Interviewer: A tyrosine ends the chain of our target, the bacterial hydrogenase maturation factor HypA: MHELSIAQNIMDIVNEQLSVNNLSRVTKIGMRIGKLAAIEPASLKFCFEIIARDTKAEGAVLEIDSVPIRYRCNDCQLDFILDELDFICPNCMRNRLEIISGRELQVVEMEAY

The starting minibinder is: QPAPDELRIRLRFAEINGRPVIVMIEILNDDDDDDPDTFYVTPDQESAEFTASSGVILRFTKNDDGTWSLERIQ

In silico complex, binder last:
């Protein structure tokens, strides 16, 4: 129920923002979700649609920006996008890669009234 | 559906210490979402007031927990 727990966390964030800002309804929620978060976007959207029924978020569009796994070699200072976890630099062949993005799970945008 | 005089807004967040913090507000116009009134909030501010082209005035105040609260004052 990984996606369901995440959908509830999104709902909690949305409800807090609606409350503290005196807003009645959310119509759009923007997310950045990294590939390393291991979240299926369709499953998350489905879970969110269900928990949003009869709430201030009913019918809100959940837009997801998928963030690739990006590495930097600490020796070469070059960036790489790789499809899997691998810490060997493709340029210098040393074990010097560090993950610099790909673990994101963030609400970055909300449209409301 | 919003009432005709209801304020439509877009909030944009940055993550600070694991929490979403408002960094930009846009007031969305009835006839075109492409030309909103845009206001930026910086982490150093404790409060701010913004006047939209329509004459709407919004006040933002930083709460003790570092989040922001919006209120319409005109």
């Amino acid at each position: 129920m990984h996606e369901l727990s995440i959908a509830q966390n999104i709902m909690d964030i949305v409800n807090e923002q609606l409350s503290v800002n005196n807003l009645s309804r959310v119509t759009k929620i923007g997310m950045r979700i990294g590939k390393l978060a291991a979240i299926e976007p369709a499953s998350l959207k489905f879970c969110f649609e269900i928990i949003a029924r009869d709430t201030k978020a009913e019918g809100a569009v959940l837009e997801i920006d998928s963030v690739p796994i990006r590495y930097r070699c600490n020796d070469c200072q070059l960036d790489f996008i790789l499809d899997e976890l691998d810490f060997i630099c493709p340029n210098c062949m040393r074990n010097r890669l560090e993950i610099i993005s790909g673990r994101e799970l963030q609400v970055v945008e909300m449209e409301a009234y | 559906q919003p009432a005709p005089d209801e304020l439509r807004i877009r909030l944009r967040f940055a993550e600070i210490n694991g929490r979403p913090v408002i960094v930009m507000i846009e007031i969305l116009n009835d006839d075109d979402d492409d030309d909103p009134d845009t206001f930026y909030v910086t982490p150093d501010q404790e409060s701010a007031e913004f006047t939209a082209s329509s004459g709407v005035i919004l006040r933002f105040t930083k709460n003790d927990d570092g989040t922001w609260s919006l209120e319409r004052i005109q």

How does it meet that tyrosine?

Designer: Its opening loop rests against that residue, target Tyr113, while its first strand pairs with target Val108, Met110 and Ala112. All structures and outcomes here are computed rather than measured. Each variant is compared with the parent, the best binder design so far.

Interviewer: Is the Leu70 to Met variant a stronger binder?

Designer: Yes, it is predicted stronger and becomes the parent. This sixth-strand position still touches target Asn21 and adds a backbone hydrogen bond to target Asn22. Flexible methionine may let the strand settle better.

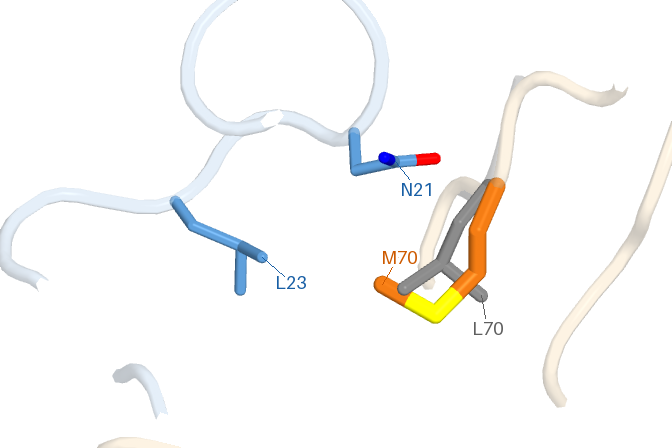
Leu70 to Met, with the old side chain gray, the new one orange, and target Asn21 and Leu23 blue. Dashes in these pictures mark polar contacts in a single prediction; the text follows the consensus of the predictions, so the two can differ.

Interviewer: Would skipping Phe13 to Glu with Met70 to Lys mean missing a better binder?

Designer: No, predicted binding declines sharply, with no reliable placement. Binder Phe13 normally lies against target Gln17 and Val107 through Met110. Charge probably suits that partly greasy patch poorly, though either substitution could be responsible.

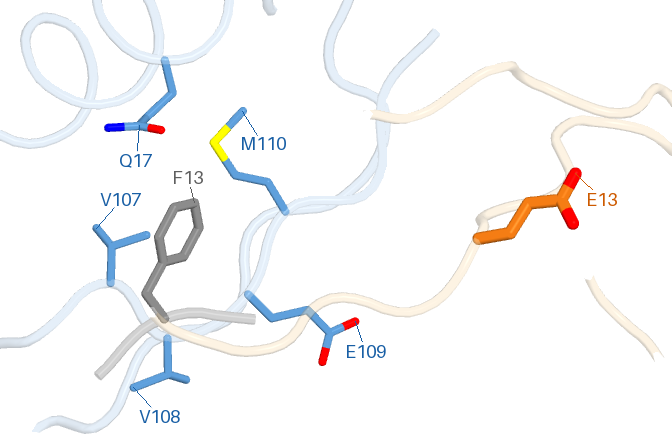
Phe13 to Glu, overlaid on the parent's pose, with target Gln17 and Val107 through Met110.

Interviewer: If we change Ile9 to Leu, do we lose affinity?

Designer: No, predicted affinity holds, and the parent stays. The backbone bond to target Ala112 survives. Contact with target Leu23 goes, as does binder Glu6's with target Tyr113, apparently at little cost.

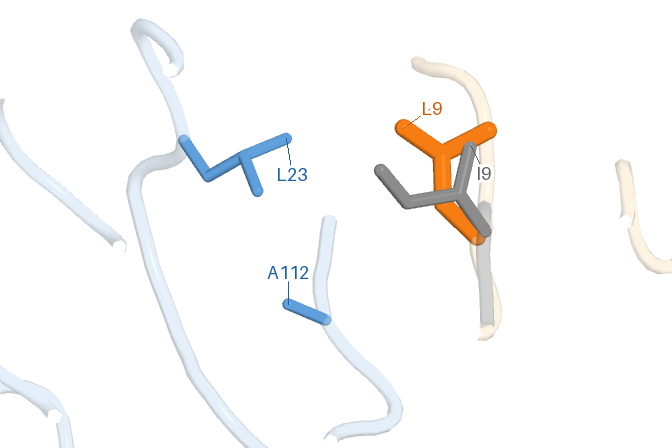
Ile9 to Leu, with target Leu23 and Ala112.

Interviewer: Will Arg8 to Phe with Glu15 to Gln engage the target more strongly?

Designer: Yes, in the prediction, and both carry forward. The loop arginine only grazes target Glu111, Ala112 and Tyr113, whereas the flat ring lies against them. Binder Gln15 trades a hydrogen bond to target Gln106 for one to target Val107's backbone. Neither substitution earns sole credit.

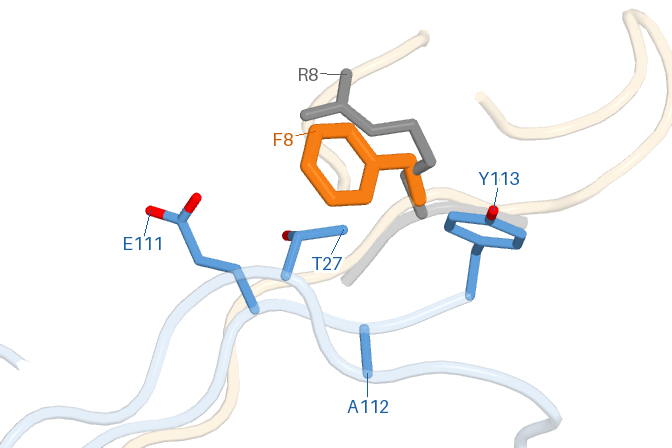
Arg8 to Phe, with target Thr27, Glu111, Ala112 and Tyr113.

Interviewer: Does Met70 to Gln make a stronger binder?

Designer: No, it is predicted far weaker. Glutamine still touches target Asn21 but loses the backbone bond to it. Since the side chains are similar in length, methionine's nonpolar character probably matters.

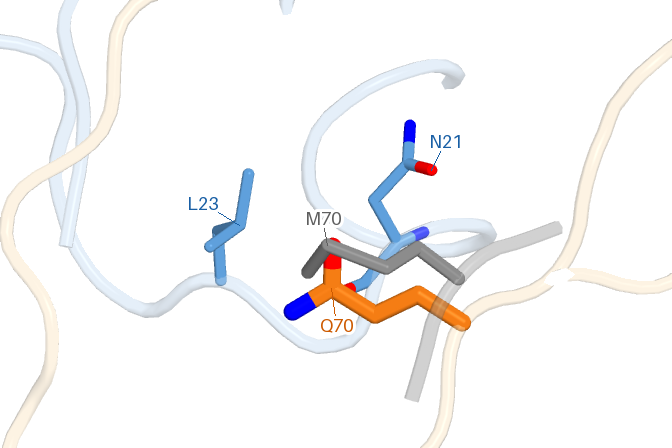
Met70 to Gln, with target Asn21 and Leu23.

Interviewer: Would we miss a better binder by dropping Phe13 to Tyr with Leu28 to Gln?

Designer: No, modelled binding declines. The tyrosine hydrogen-bonds to target Gln17 but leaves target Val107, and the binder's loop position 28 releases target Glu111. Binder Arg12 also loses its salt bridge to target Glu109, so the cause may be shared.

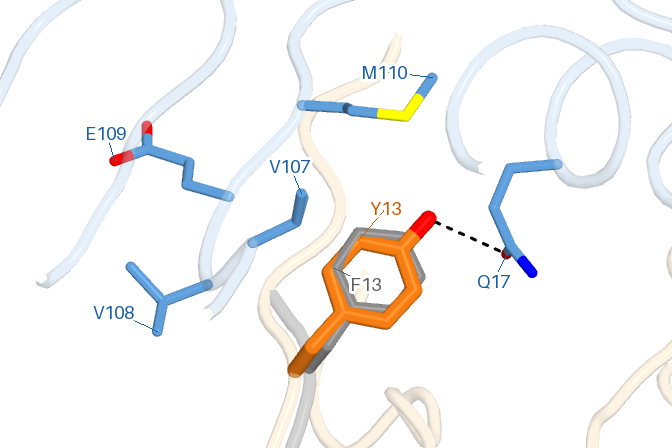
Phe13 to Tyr, with target Gln17 and Val107 through Met110.

Interviewer: Does Met24 to Glu cost affinity?

Designer: No, computed affinity is about level, so the parent stays. Neither side chain at this second-strand position makes lasting contact with the target.

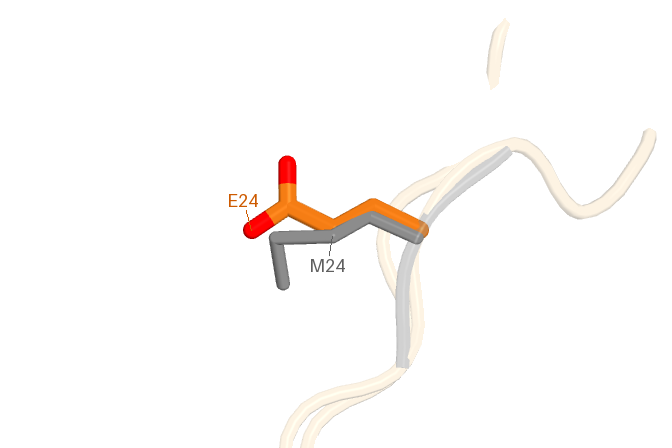
Met24 to Glu, with no target residue close enough to draw.

Interviewer: Will Gln1 to Ala, Glu6 to Lys, Leu11 to Glu and Gln15 to Leu strengthen engagement?

Designer: No, it is predicted far weaker, with no dependable pose. Binder Leu11 pairs with target Met110, so charge there might disrupt the strand pairing, but the effects can't be separated.

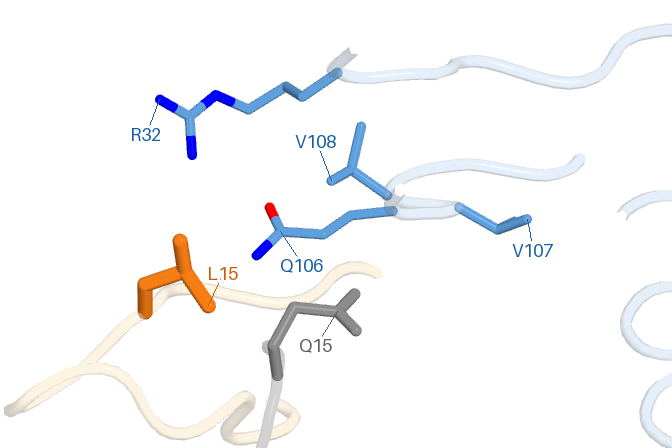
Gln15 to Leu, overlaid on the parent's pose, with target Arg32 and Gln106 through Val108.

Interviewer: Is the variant with Gln1 to Asn and Asp37 to Asn stronger?

Designer: No, it is computed to be much weaker. The binder's first residue keeps its backbone bond to target Tyr113, and its loop position 37 has no stable target contact either way. The contacts don't explain this.

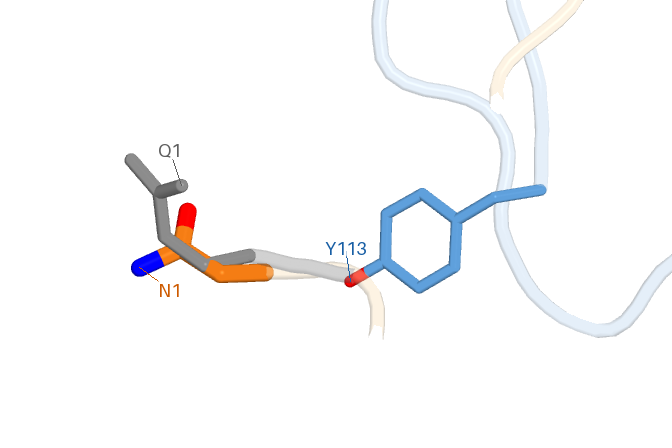
Gln1 to Asn, with target Tyr113.

Interviewer: Would leaving out Gln15 to Met overlook a better binder?

Designer: No, predicted binding is similar, and the parent stays. Methionine still lies against target Gln106, so the lost hydrogen bond to target Val107 seems dispensable.

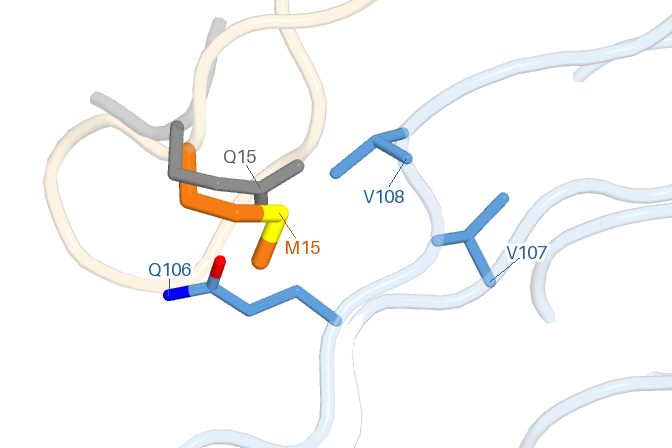
Gln15 to Met, with target Gln106, Val107 and Val108.

Interviewer: With Ile9 to Val, Met24 to Glu, Thr42 to Asp and Trp68 to Phe, do we lose affinity?

Designer: No, we gain predicted affinity, and this becomes the parent. The smaller valine keeps target Leu23 and Ala112. Binder positions 24 and 42 stay off the interface, and 68 still only brushes target Val20 and Asn21. However, binder Ser69 now nestles against target Val20, and binder Met70 against target Leu23. The sixth strand may sit better, though no substitution is isolated as the cause.

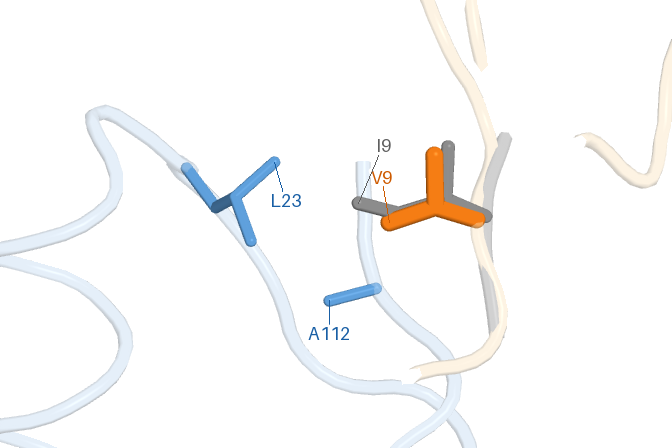
Ile9 to Val, with target Leu23 and Ala112.

Interviewer: Will Leu28 to Tyr with Met70 to Leu grip the target more strongly?

Designer: No, far less strongly in the model. The tyrosine loses target Glu111, the branched leucine loses target Leu23, and binder Ser69 no longer rests on target Val20. That fits methionine's earlier advantage, but both substitutions may contribute.

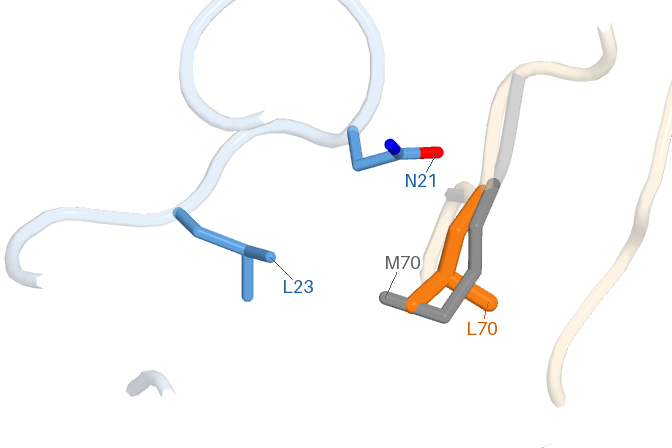
Met70 to Leu, with target Asn21 and Leu23.

Interviewer: Is Phe8 to Asn with Ser69 to Asp a stronger binder?

Designer: No, it is predicted weaker. The small, polar asparagine keeps target Tyr113 but gives up target Glu111 and Ala112. Aspartate forfeits serine's packing and hydrogen bond with target Val20. Either loss could matter.

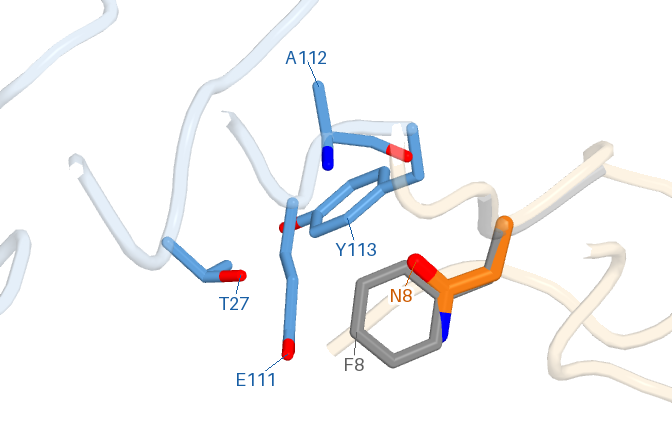
Phe8 to Asn, with target Thr27, Glu111, Ala112 and Tyr113.

Interviewer: Would omitting the combination of Phe8 to Lys, Arg12 to Lys, Pro20 to Val and Met70 to Lys mean missing a better binder?

Designer: No, expected binding falls steeply. Binder Lys8 holds only target Tyr113, binder Lys12 lacks the salt bridge to target Glu109, and binder Lys70 loses the backbone bonds to target Asn21 and Asn22. Binder position 20 stays marginal. The damage may be cumulative.

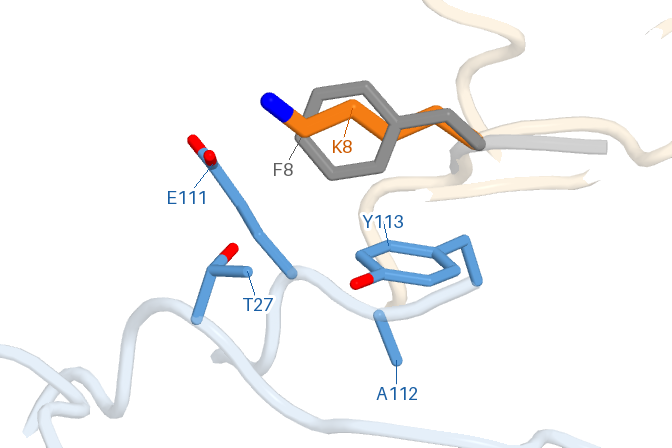
Phe8 to Lys, with target Thr27, Glu111, Ala112 and Tyr113.

Interviewer: Do Gln1 to Asn and Glu6 to Gln cost affinity?

Designer: No, modelled affinity is kept, and the parent stays. Both positions still meet target Tyr113, and the new glutamine hydrogen-bonds to target Ser24. This hints that Asp37 to Asn causes the earlier drop, although the parents differ.

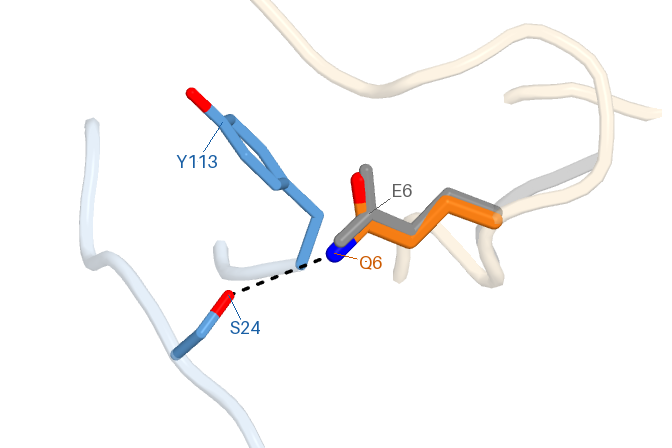
Glu6 to Gln, with target Ser24 and Tyr113.

Interviewer: Will Gln15 to Phe with Glu71 to Tyr engage more strongly?

Designer: No, about as strongly by prediction, so neither is kept. Phenylalanine touches target Gln106 without glutamine's hydrogen bond, and tyrosine, like glutamate, only skims target Asn22.

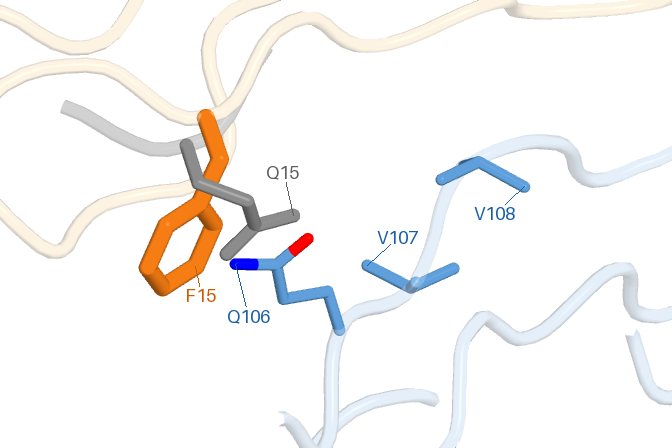
Gln15 to Phe, with target Gln106, Val107 and Val108.

Interviewer: Is the Pro36 to Leu variant stronger?

Designer: No, it is predicted to bind about as well, and the parent stays. This loop position has no persistent target contact with either residue.

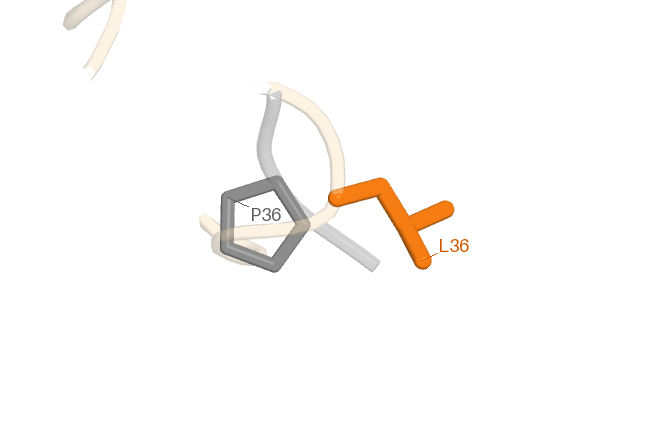
Pro36 to Leu, with no target residue close enough to draw.

Interviewer: Which design is best overall?

Designer: The one carrying Arg8 to Phe, Ile9 to Val, Glu15 to Gln, Met24 to Glu, Thr42 to Asp, Trp68 to Phe and Leu70 to Met. It is predicted to bind far better than the start, with a confidently modelled interface. Its sequence is: QPAPDELFVRLRFAQINGRPVIVEIEILNDDDDDDPDTFYVDPDQESAEFTASSGVILRFTKNDDGTFSMERIQ

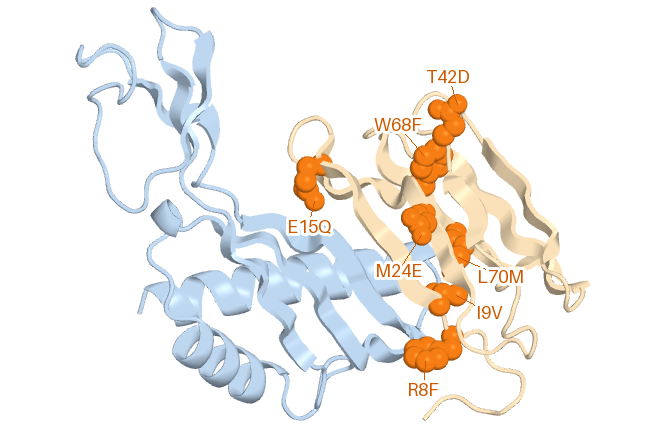
The final complex, with the target pale blue, the binder pale orange and side chains differing from the start as orange spheres.

Interviewer: What does this target want from a binder?

Designer: The predictions favor a binder strand whose nonpolar Val9, Leu11 and Phe13 pair with the target's last strand, while binder Arg10 and Arg12 meet its glutamates. On the binder's flanks, they favor an aromatic ring at 8, leucine at 28 and small serine at 69, though that evidence comes from combined substitutions. The clearest single preference is flexible, nonpolar methionine at binder position 70, beside target Asn21 and Leu23.

Binder positions 15, 24 and 36 look tolerant. The predictions argue against polar residues at binder position 70 and, less certainly, against charge at 11 or 13, losing the ring at 8, or neutralizing Asp37.